The binder covers a largely helical face of a DUF4258 domain-containing protein from Flavobacteriaceae. Leucines and a phenylalanine lie among acidic side chains there, with strands on one side and a glutamate-bearing loop on the other. The binder is an antibody Fv, numbered sequentially along each chain. Every structure and effect on binding described here is a plausible guess from structure prediction, not a measurement.

Target sequence: MRSLHQVRIITKQDHEYYLKDFGEEPKSFQCYVNLELGLLYDEKHTIISVTFLKKKTVIIVYAMKIE

Starting Fv: VH: EVQLQQSGTVLARPGASVKMSCEASGYNFTLHKIHWLKKRPGQGLEWIGTIAPSSGKASYNQRFKGKAKLTAVTSTSTAYMELSSLTNEDSAVYYCTRLSYSTVLRRMKNYWGQGTTLTVSS VL: DIQMTQTTSSLSASLGDRVTISCRASQDVENRLTWYQQKPDGTVKLLIYYASNLQSGVPSRFSGSGSGTDYSLTISNLEQEDVANYFCQQRNGGRLTFGGGTKLEIK

Modelled complex:
Amino acid sequence: MRSLHQVRIITKQDHEYYLKDFGEEPKSFQCYVNLELGLLYDEKHTIISVTFLKKKTVIIVYAMKIE
Amino acid sequence: EVQLQQSGTVLARPGASVKMSCEASGYNFTLHKIHWLKKRPGQGLEWIGTIAPSSGKASYNQRFKGKAKLTAVTSTSTAYMELSSLTNEDSAVYYCTRLSYSTVLRRMKNYWGQGTTLTVSS
Amino acid sequence: DIQMTQTTSSLSASLGDRVTISCRASQDVENRLTWYQQKPDGTVKLLIYYASNLQSGVPSRFSGSGSGTDYSLTISNLEQEDVANYFCQQRNGGRLTFGGGTKLEIK
Repeated sequence: MRSLHQVRIITKQDHEYYLKDFGEEPKSFQCYVNLELGLLYDEKHTIISVTFLKKKTVIIVYAMKIE
Repeated sequence: EVQLQQSGTVLARPGASVKMSCEASGYNFTLHKIHWLKKRPGQGLEWIGTIAPSSGKASYNQRFKGKAKLTAVTSTSTAYMELSSLTNEDSAVYYCTRLSYSTVLRRMKNYWGQGTTLTVSS
Repeated sequence: DIQMTQTTSSLSASLGDRVTISCRASQDVENRLTWYQQKPDGTVKLLIYYASNLQSGVPSRFSGSGSGTDYSLTISNLEQEDVANYFCQQRNGGRLTFGGGTKLEIK
């Protein structure tokens, strides 16, 4: 039952970089954050909190599954 | 867990049309594009096009415009590709893929369907 | 669309060798270049993304380099399991193009 807590920051600039590479989707920053949360779930990490700052930055705290 | 389940093998005659499917599960279908790829033996992969399920907007490799039509049905989380006016050159294995990058995880998150084999013969 | 060219279609080498597979783009792809391995059984594995980043779980004997229009995949200390077809792929605005592939065989 080991986990490491991680804090990651996603910005509007990260979303813009993603769109340049992968095309026009996801259109909104909120949907882009949801994409990232889904990728965390895909690797079985546990989301502890998601905090939006000024609509341009999101702080994600998650418990990392170590294996 | 993310899965892309493709429809089964198709045998077709020249001039016919075929519609194949790619059913997605284990993720929010509307957040990720689906790419369609063609693989013939002894040749490299070809990108056919991409469908964005949320908007229904597709983009195509110019070589496949008029040949392929891409659609998606969000209620069943299924992407479709229709190939028309089939010829022997359309005989191939066709893959659907979800290709994504995670800034948080700092890695590519790619998933591939198992492929659909199409054989066009007289 | 951007064309990707792998001029070497097949390559033979010995176990333990260091080999380099080249990929050239028709225009600058800004390091948005991915290398794939396709085993004889048809399984496709991502090796390198953004030209030089090693995908998690890929042996460190694989490396990528290059910029602009010229990119390379290098395999050090060749092993029998490296017998495969190797493709480069560029991505720009959601559009993809692939190189024709380079088949690697062990003598």

The first variant, heavy-chain Leu105→Tyr, is predicted to bind far more weakly. In the parent sequence, this CDR-H3 leucine rests against target Leu39, Leu40 and Glu43. The variant cannot be placed reliably, so it is only an inference that the longer, rigid phenol fits poorly there.

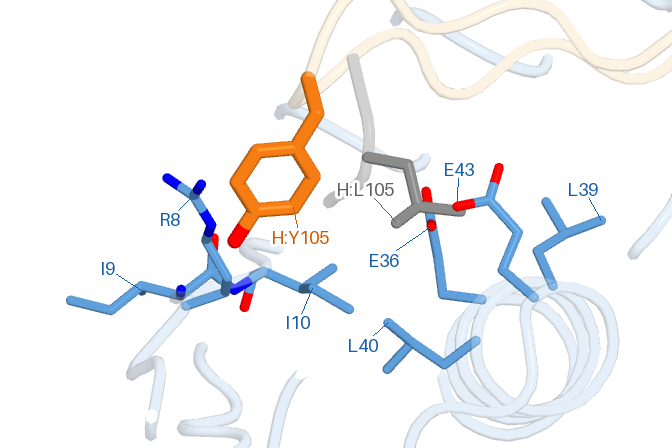
Heavy-chain Leu105→Tyr overlaid on the parent pose near target Leu39, Leu40 and Glu43, with the old side chain gray, the new one orange and target residues blue. Here and below, any dashes link polar atoms that lie close in one sampled model; only those that persist from model to model count as bonds in the text.

Combining heavy-chain His32→Trp, Val104→His and Tyr111→His with light-chain Asn92→Met brings a large predicted loss. Val104 sits among target Arg8, Ile10, Glu36, Leu40 and Tyr62 and makes a backbone hydrogen bond to Glu36; histidine gives all this up and meets target Met64 instead. Trp32 trades target Leu35 for Phe22 and Leu39, while the other two positions have little contact before or after. The vacated valine pocket is a likely cause, though no edit is isolated.

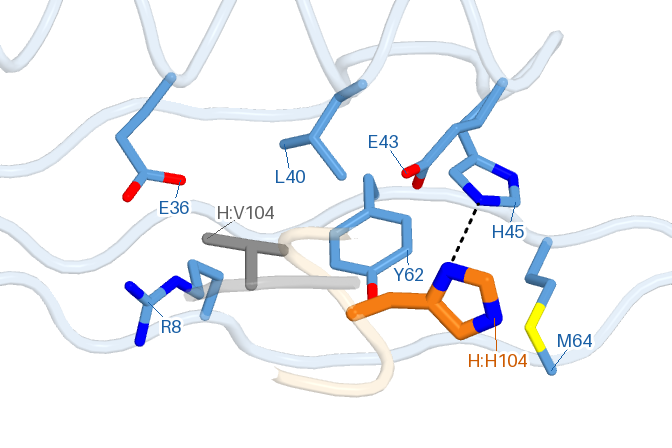
Heavy-chain Val104→His with target Arg8, Glu36, Leu40, Tyr62 and Met64.

Heavy-chain Thr103→Pro is expected to reduce affinity sharply. The threonine hydrogen-bonds to target Tyr32 and, through its backbone, to Glu36. Proline has neither a hydroxyl nor a backbone NH and constrains the loop, which may explain why no dependable pose emerges.

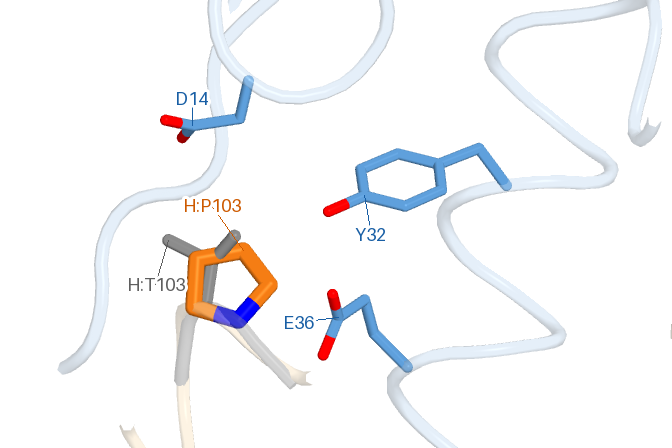
Heavy-chain Thr103→Pro with target Asp14, Tyr32 and Glu36.

With heavy-chain Lys33→His, Val104→Thr and Arg107→Asn plus light-chain Glu30→Gln, the modelled interaction gets much weaker. In the parent sequence, Lys33 bonds to the backbone of target Phe22, Arg107 forms a salt bridge with target Glu43, and Glu30 forms one with target Lys20. The edits remove these charges and put a hydroxyl in the valine pocket. The resulting pose is too uncertain to apportion blame.

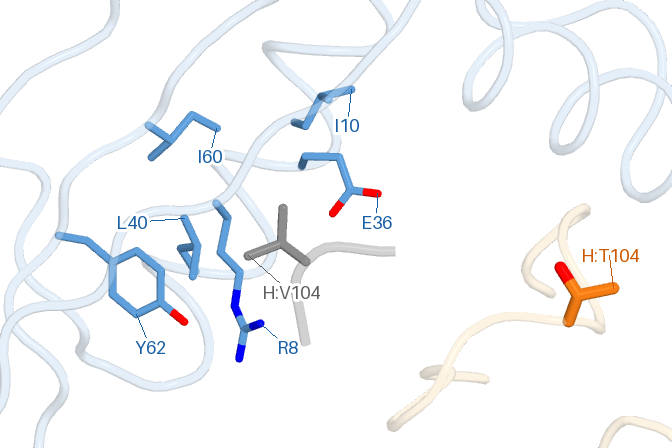
Heavy-chain Val104→Thr overlaid on the parent pose among target Arg8, Ile10, Glu36, Leu40 and Tyr62.

Light-chain Arg91→His is predicted to bind more tightly. Histidine keeps this CDR-L3 position against target Asp21 and Phe22 but drops the salt bridge to Asp21, and light-chain Glu30 loses its bridge to target Lys20. Meanwhile, heavy-chain Leu99 gains contact with Phe22, and heavy-chain Thr103 adds a backbone hydrogen bond to target Arg8. Perhaps the compact ring lets both chains settle more closely around the phenylalanine. His91 joins the parent sequence.

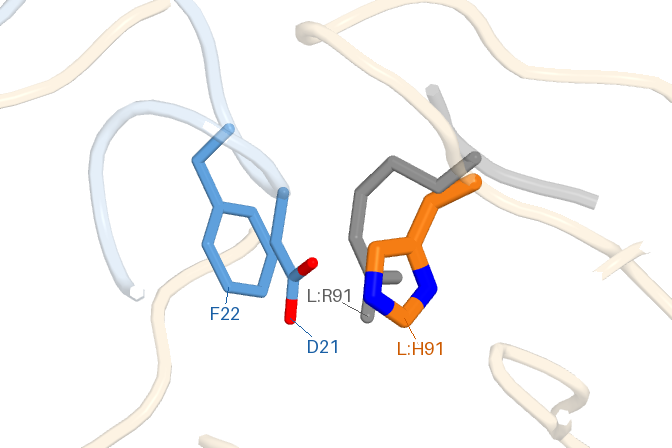
Light-chain Arg91→His beside target Asp21 and Phe22.

Heavy-chain Thr103→Ala with light-chain Asn92→Asp gives a predicted gain. Alanine gives up the hydrogen bonds to target Tyr32 and Arg8, keeps the backbone bond to Glu36, and comes against target Asp14. The hydroxyl therefore seems dispensable. Asp92, like the asparagine, only grazes target Lys20 and Asp21. Their separate contributions are unknown, and both edits are carried forward.

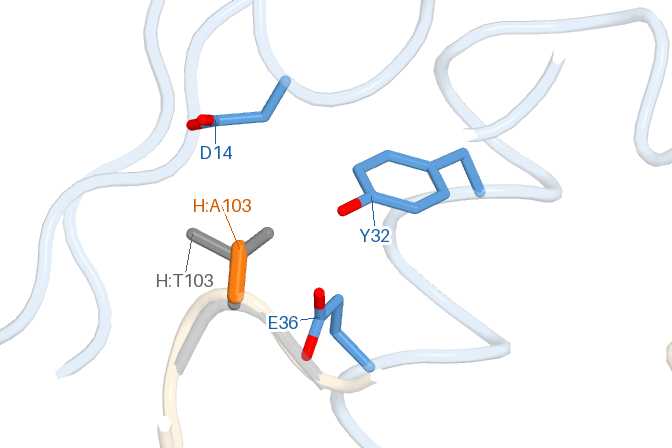
Heavy-chain Thr103→Ala with target Asp14, Tyr32 and Glu36.

A variant carrying heavy-chain His32→Arg and Ser102→Asn is expected to be a much weaker binder. His32 lies against target Leu35 and Leu39, while Ser102 touches Leu39 and hydrogen-bonds to target Glu36. A charge beside the leucines or a bulkier group beside the glutamate could be responsible, but there is no trustworthy pose to decide between them.

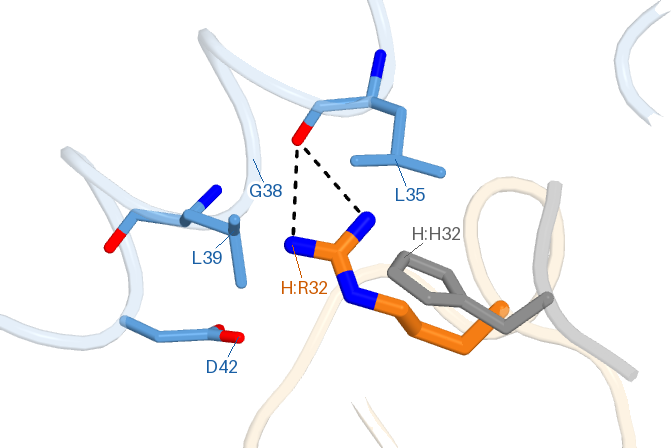
Heavy-chain His32→Arg near target Leu35, Gly38, Leu39 and Asp42.

For heavy-chain Ala103→Pro, the predicted loss is large. Proline leans on target Tyr32, giving up both the Asp14 contact and the backbone hydrogen bond to Glu36. Since alanine has no hydroxyl to lose, this points to the backbone, either its missing NH or its altered shape.

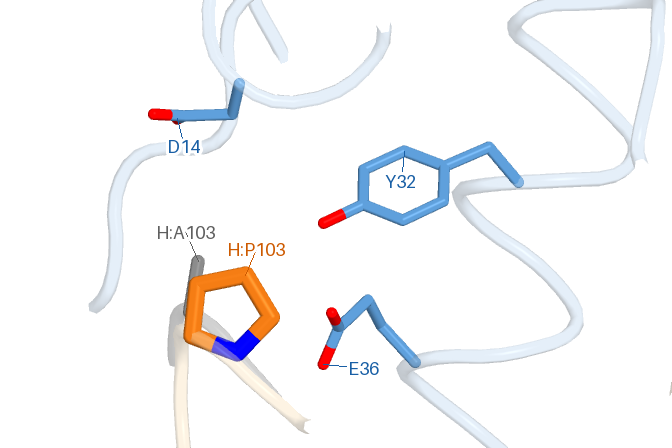
Heavy-chain Ala103→Pro with target Asp14, Tyr32 and Glu36.

Together, heavy-chain Lys33→Ile, Arg107→Glu and Lys109→Tyr and light-chain Gln55→Lys are expected to enhance affinity. Ile33 replaces the hydrogen bond to target Phe22 with contact against target Glu25, where heavy-chain Pro53 and Ser54 also gain contacts. Both salt bridges to target Glu43 disappear: Glu107 makes no lasting contact, while Tyr109 lies across target Leu39 and Glu43. Light-chain position 55 stays clear of the target. Close surface fit may outweigh exposed charge pairs here, though no single edit can be credited. All four enter the parent sequence.

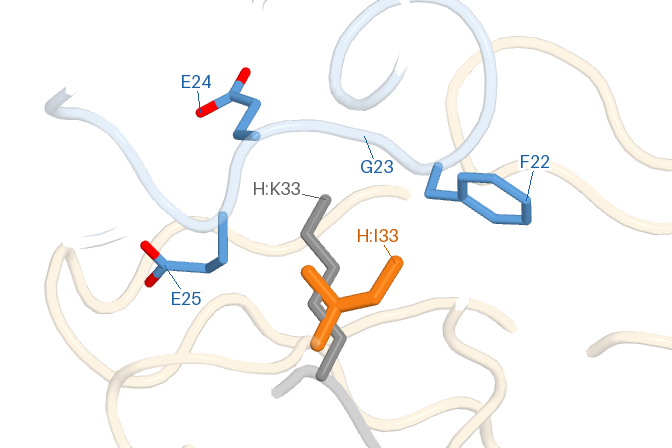
Heavy-chain Lys33→Ile beside target Phe22, Gly23, Glu24 and Glu25.

On this background, heavy-chain Ala103→Pro is predicted to bind more weakly. The proline only brushes target Tyr32 and Glu36, and the backbone bonds to Glu36 vanish from both this position and heavy-chain Val104. The valine also leaves target Tyr62, suggesting that the disturbance spreads along the loop.

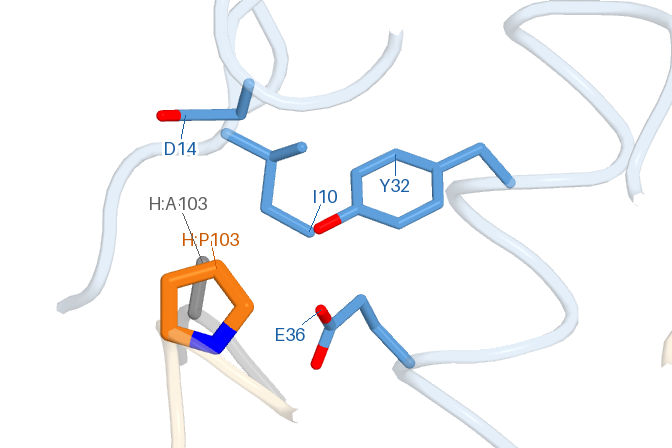
Heavy-chain Ala103→Pro with target Ile10, Asp14, Tyr32 and Glu36.

Heavy-chain Lys57→Pro with Leu105→Ile leaves predicted binding about the same. Pro57 in CDR-H2 still touches target Glu24, without the salt bridge. Ile105 keeps target Leu40 and Glu43 and exchanges His45 and Tyr62 for Leu39. Unless the edits offset each other, the bridge matters little and a similarly sized aliphatic residue serves at 105. Neither edit is retained.

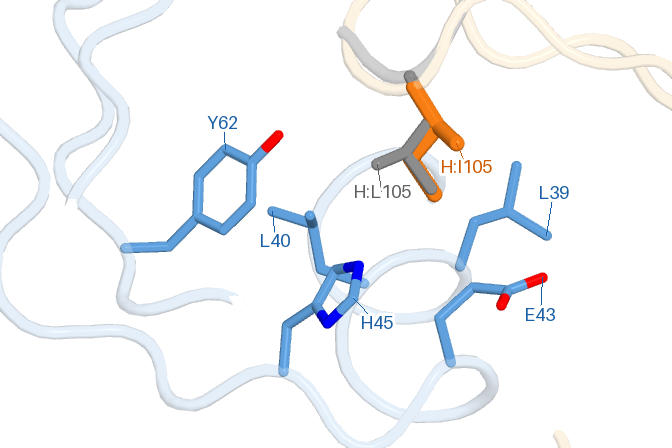
Heavy-chain Leu105→Ile among target Leu39, Leu40, Glu43, His45 and Tyr62.

The modelled interaction gets far weaker with heavy-chain Val104→Glu. Glutamate touches target Arg8 and Ile10 but brings its charge close to target Asp14. The valine's contacts with target Leu40 and Tyr62 are lost, as are its backbone bonds to Arg8 and Glu36. Despite the nearby arginine, this pocket appears to prefer a compact nonpolar group.

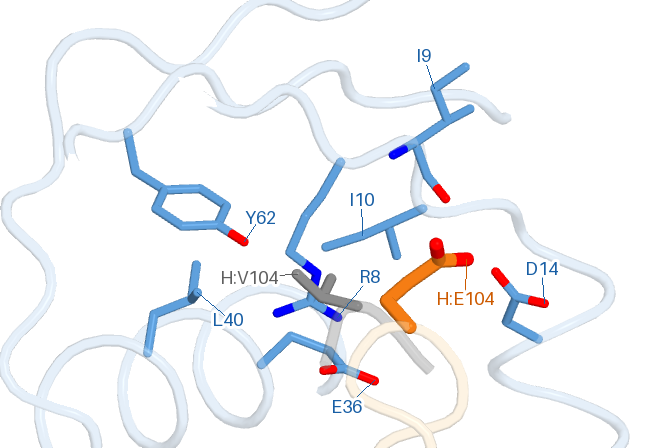
Heavy-chain Val104→Glu with target Arg8, Ile10, Asp14, Glu36, Leu40 and Tyr62.

Pairing heavy-chain Val104→Asp with Arg106→Asp is expected to reduce affinity greatly. Asp104 keeps contact with target Arg8 but sits near the like charge of Glu36 and loses the backbone bonds. Asp106 removes the parent's close approach of two arginines, heavy-chain Arg106 and target Arg8, without forming a steady contact. Given the glutamate result, the acid at 104 is the likelier cause.

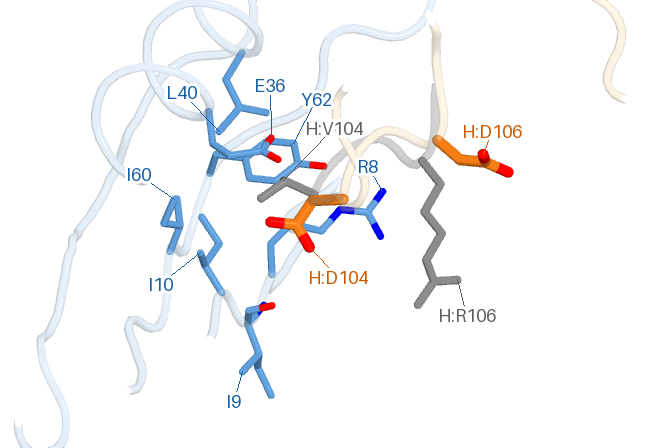
Heavy-chain Val104→Asp and Arg106→Asp with target Arg8, Ile10, Glu36, Leu40 and Tyr62.

Heavy-chain Met108→Leu makes little difference to predicted affinity. Both side chains meet target Phe22, so a medium-sized hydrophobic residue seems sufficient beside that ring. The parent sequence keeps methionine.

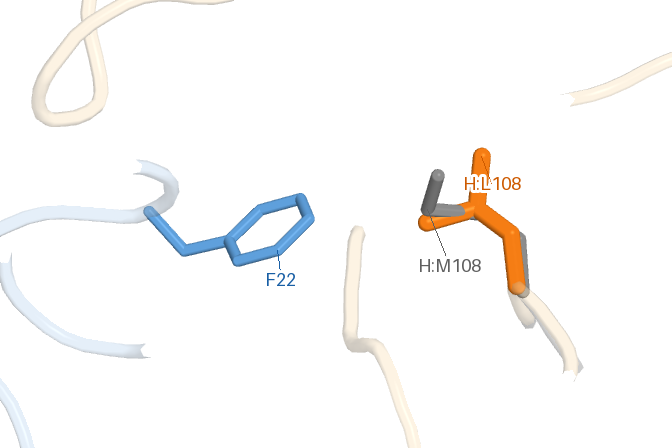
Heavy-chain Met108→Leu beside target Phe22.

Heavy-chain Leu99→Gly with Tyr111→Phe is predicted to bind much more weakly. Leu99 helps enclose target Phe22, whereas Tyr111 only skims target Asp42. No convincing pose is found, but glycine is the stronger suspect, since it removes a hydrophobic side chain and could loosen the base of CDR-H3.

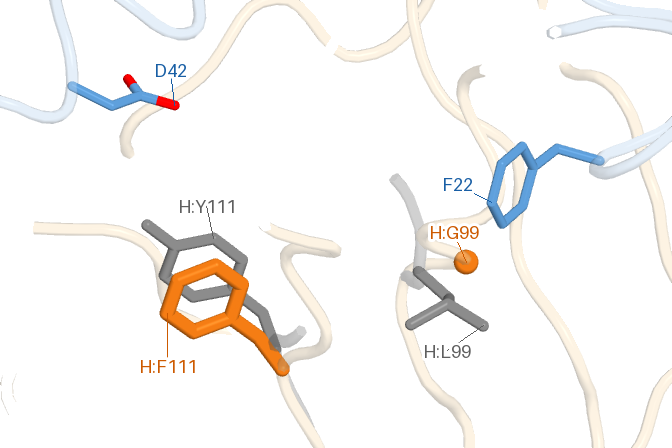
Heavy-chain Leu99→Gly and Tyr111→Phe overlaid on the parent pose with target Phe22 and Asp42.

With heavy-chain Ser55→Lys, the modelled interaction is essentially unchanged. Serine sits at the fringe of target Glu24 and Glu25, and lysine makes only glancing contact with Glu25. No salt bridge forms despite the opposite charges, and the edit is not kept.

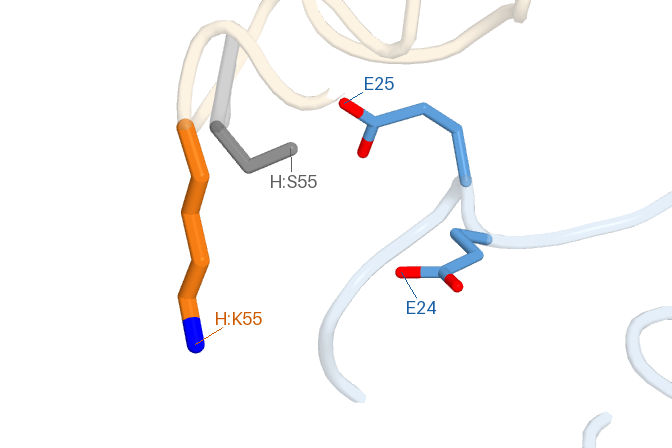
Heavy-chain Ser55→Lys near target Glu24 and Glu25.

A variant with heavy-chain Ile33→Ala and Ala103→Pro is expected to be a weaker binder. Ala33 scarcely reaches target Glu25, while Pro103 rests on target Tyr32, and heavy-chain positions 103 and 104 again lose their backbone bonds to Glu36. Proline alone gives a predicted loss on this parent, so the effect of Ala33 remains unclear.

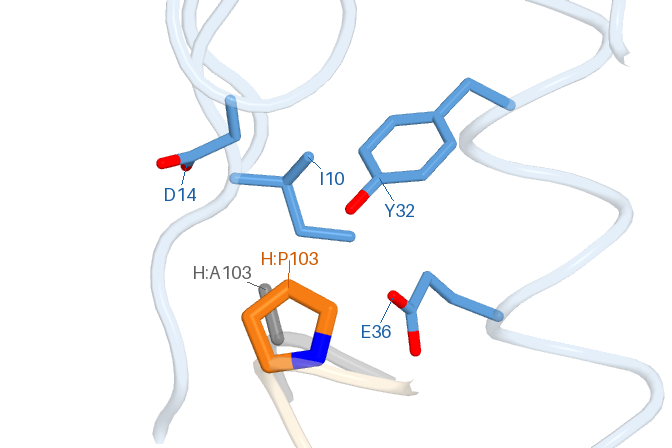
Heavy-chain Ala103→Pro with target Ile10, Asp14, Tyr32 and Glu36.

The best design overall carries heavy-chain Lys33→Ile, Thr103→Ala, Arg107→Glu and Lys109→Tyr, with light-chain Gln55→Lys, Arg91→His and Asn92→Asp. It is predicted to bind far more tightly than the starting Fv, with a confidently modelled interface.

Final Fv: VH: EVQLQQSGTVLARPGASVKMSCEASGYNFTLHIIHWLKKRPGQGLEWIGTIAPSSGKASYNQRFKGKAKLTAVTSTSTAYMELSSLTNEDSAVYYCTRLSYSAVLREMYNYWGQGTTLTVSS VL: DIQMTQTTSSLSASLGDRVTISCRASQDVENRLTWYQQKPDGTVKLLIYYASNLKSGVPSRFSGSGSGTDYSLTISNLEQEDVANYFCQQHDGGRLTFGGGTKLEIK

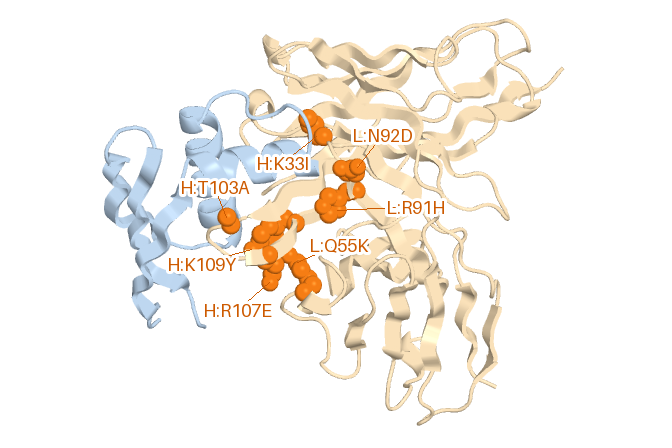
The final complex, with the target pale blue, the binder pale orange and side chains that differ from the start shown as orange spheres.

The predictions favor a CDR-H3 tip that bonds to target Glu36 through the heavy-chain Ser102 side chain and the backbone of positions 103 and 104. Alanine suits 103, valine fits the pocket by target Arg8, Leu40 and Tyr62 at 104, and leucine or isoleucine serves at 105. They also favor enclosing target Phe22 with heavy-chain Leu99, Tyr101 and Met108 or Leu108, along with light-chain His91. Next to it, target Asp21 is held by light-chain Arg32, Tyr50 and the backbone of Gly93 and Gly94. At the edges, heavy-chain Ile33 against target Glu25 and Tyr109 against Leu39 and Glu43 belong to a favored combination.

The predictions disfavor heavy-chain proline at 103, glutamate at 104 and tyrosine at 105. Other polar residues at 104, glycine at 99 and bulkier replacements at 32 or 102 are also suspect, though seen only in combinations. Acidic as this surface is, the modelled gains come with fewer salt bridges, so close fit and intact backbone hydrogen bonds look like better guides than added positive charge.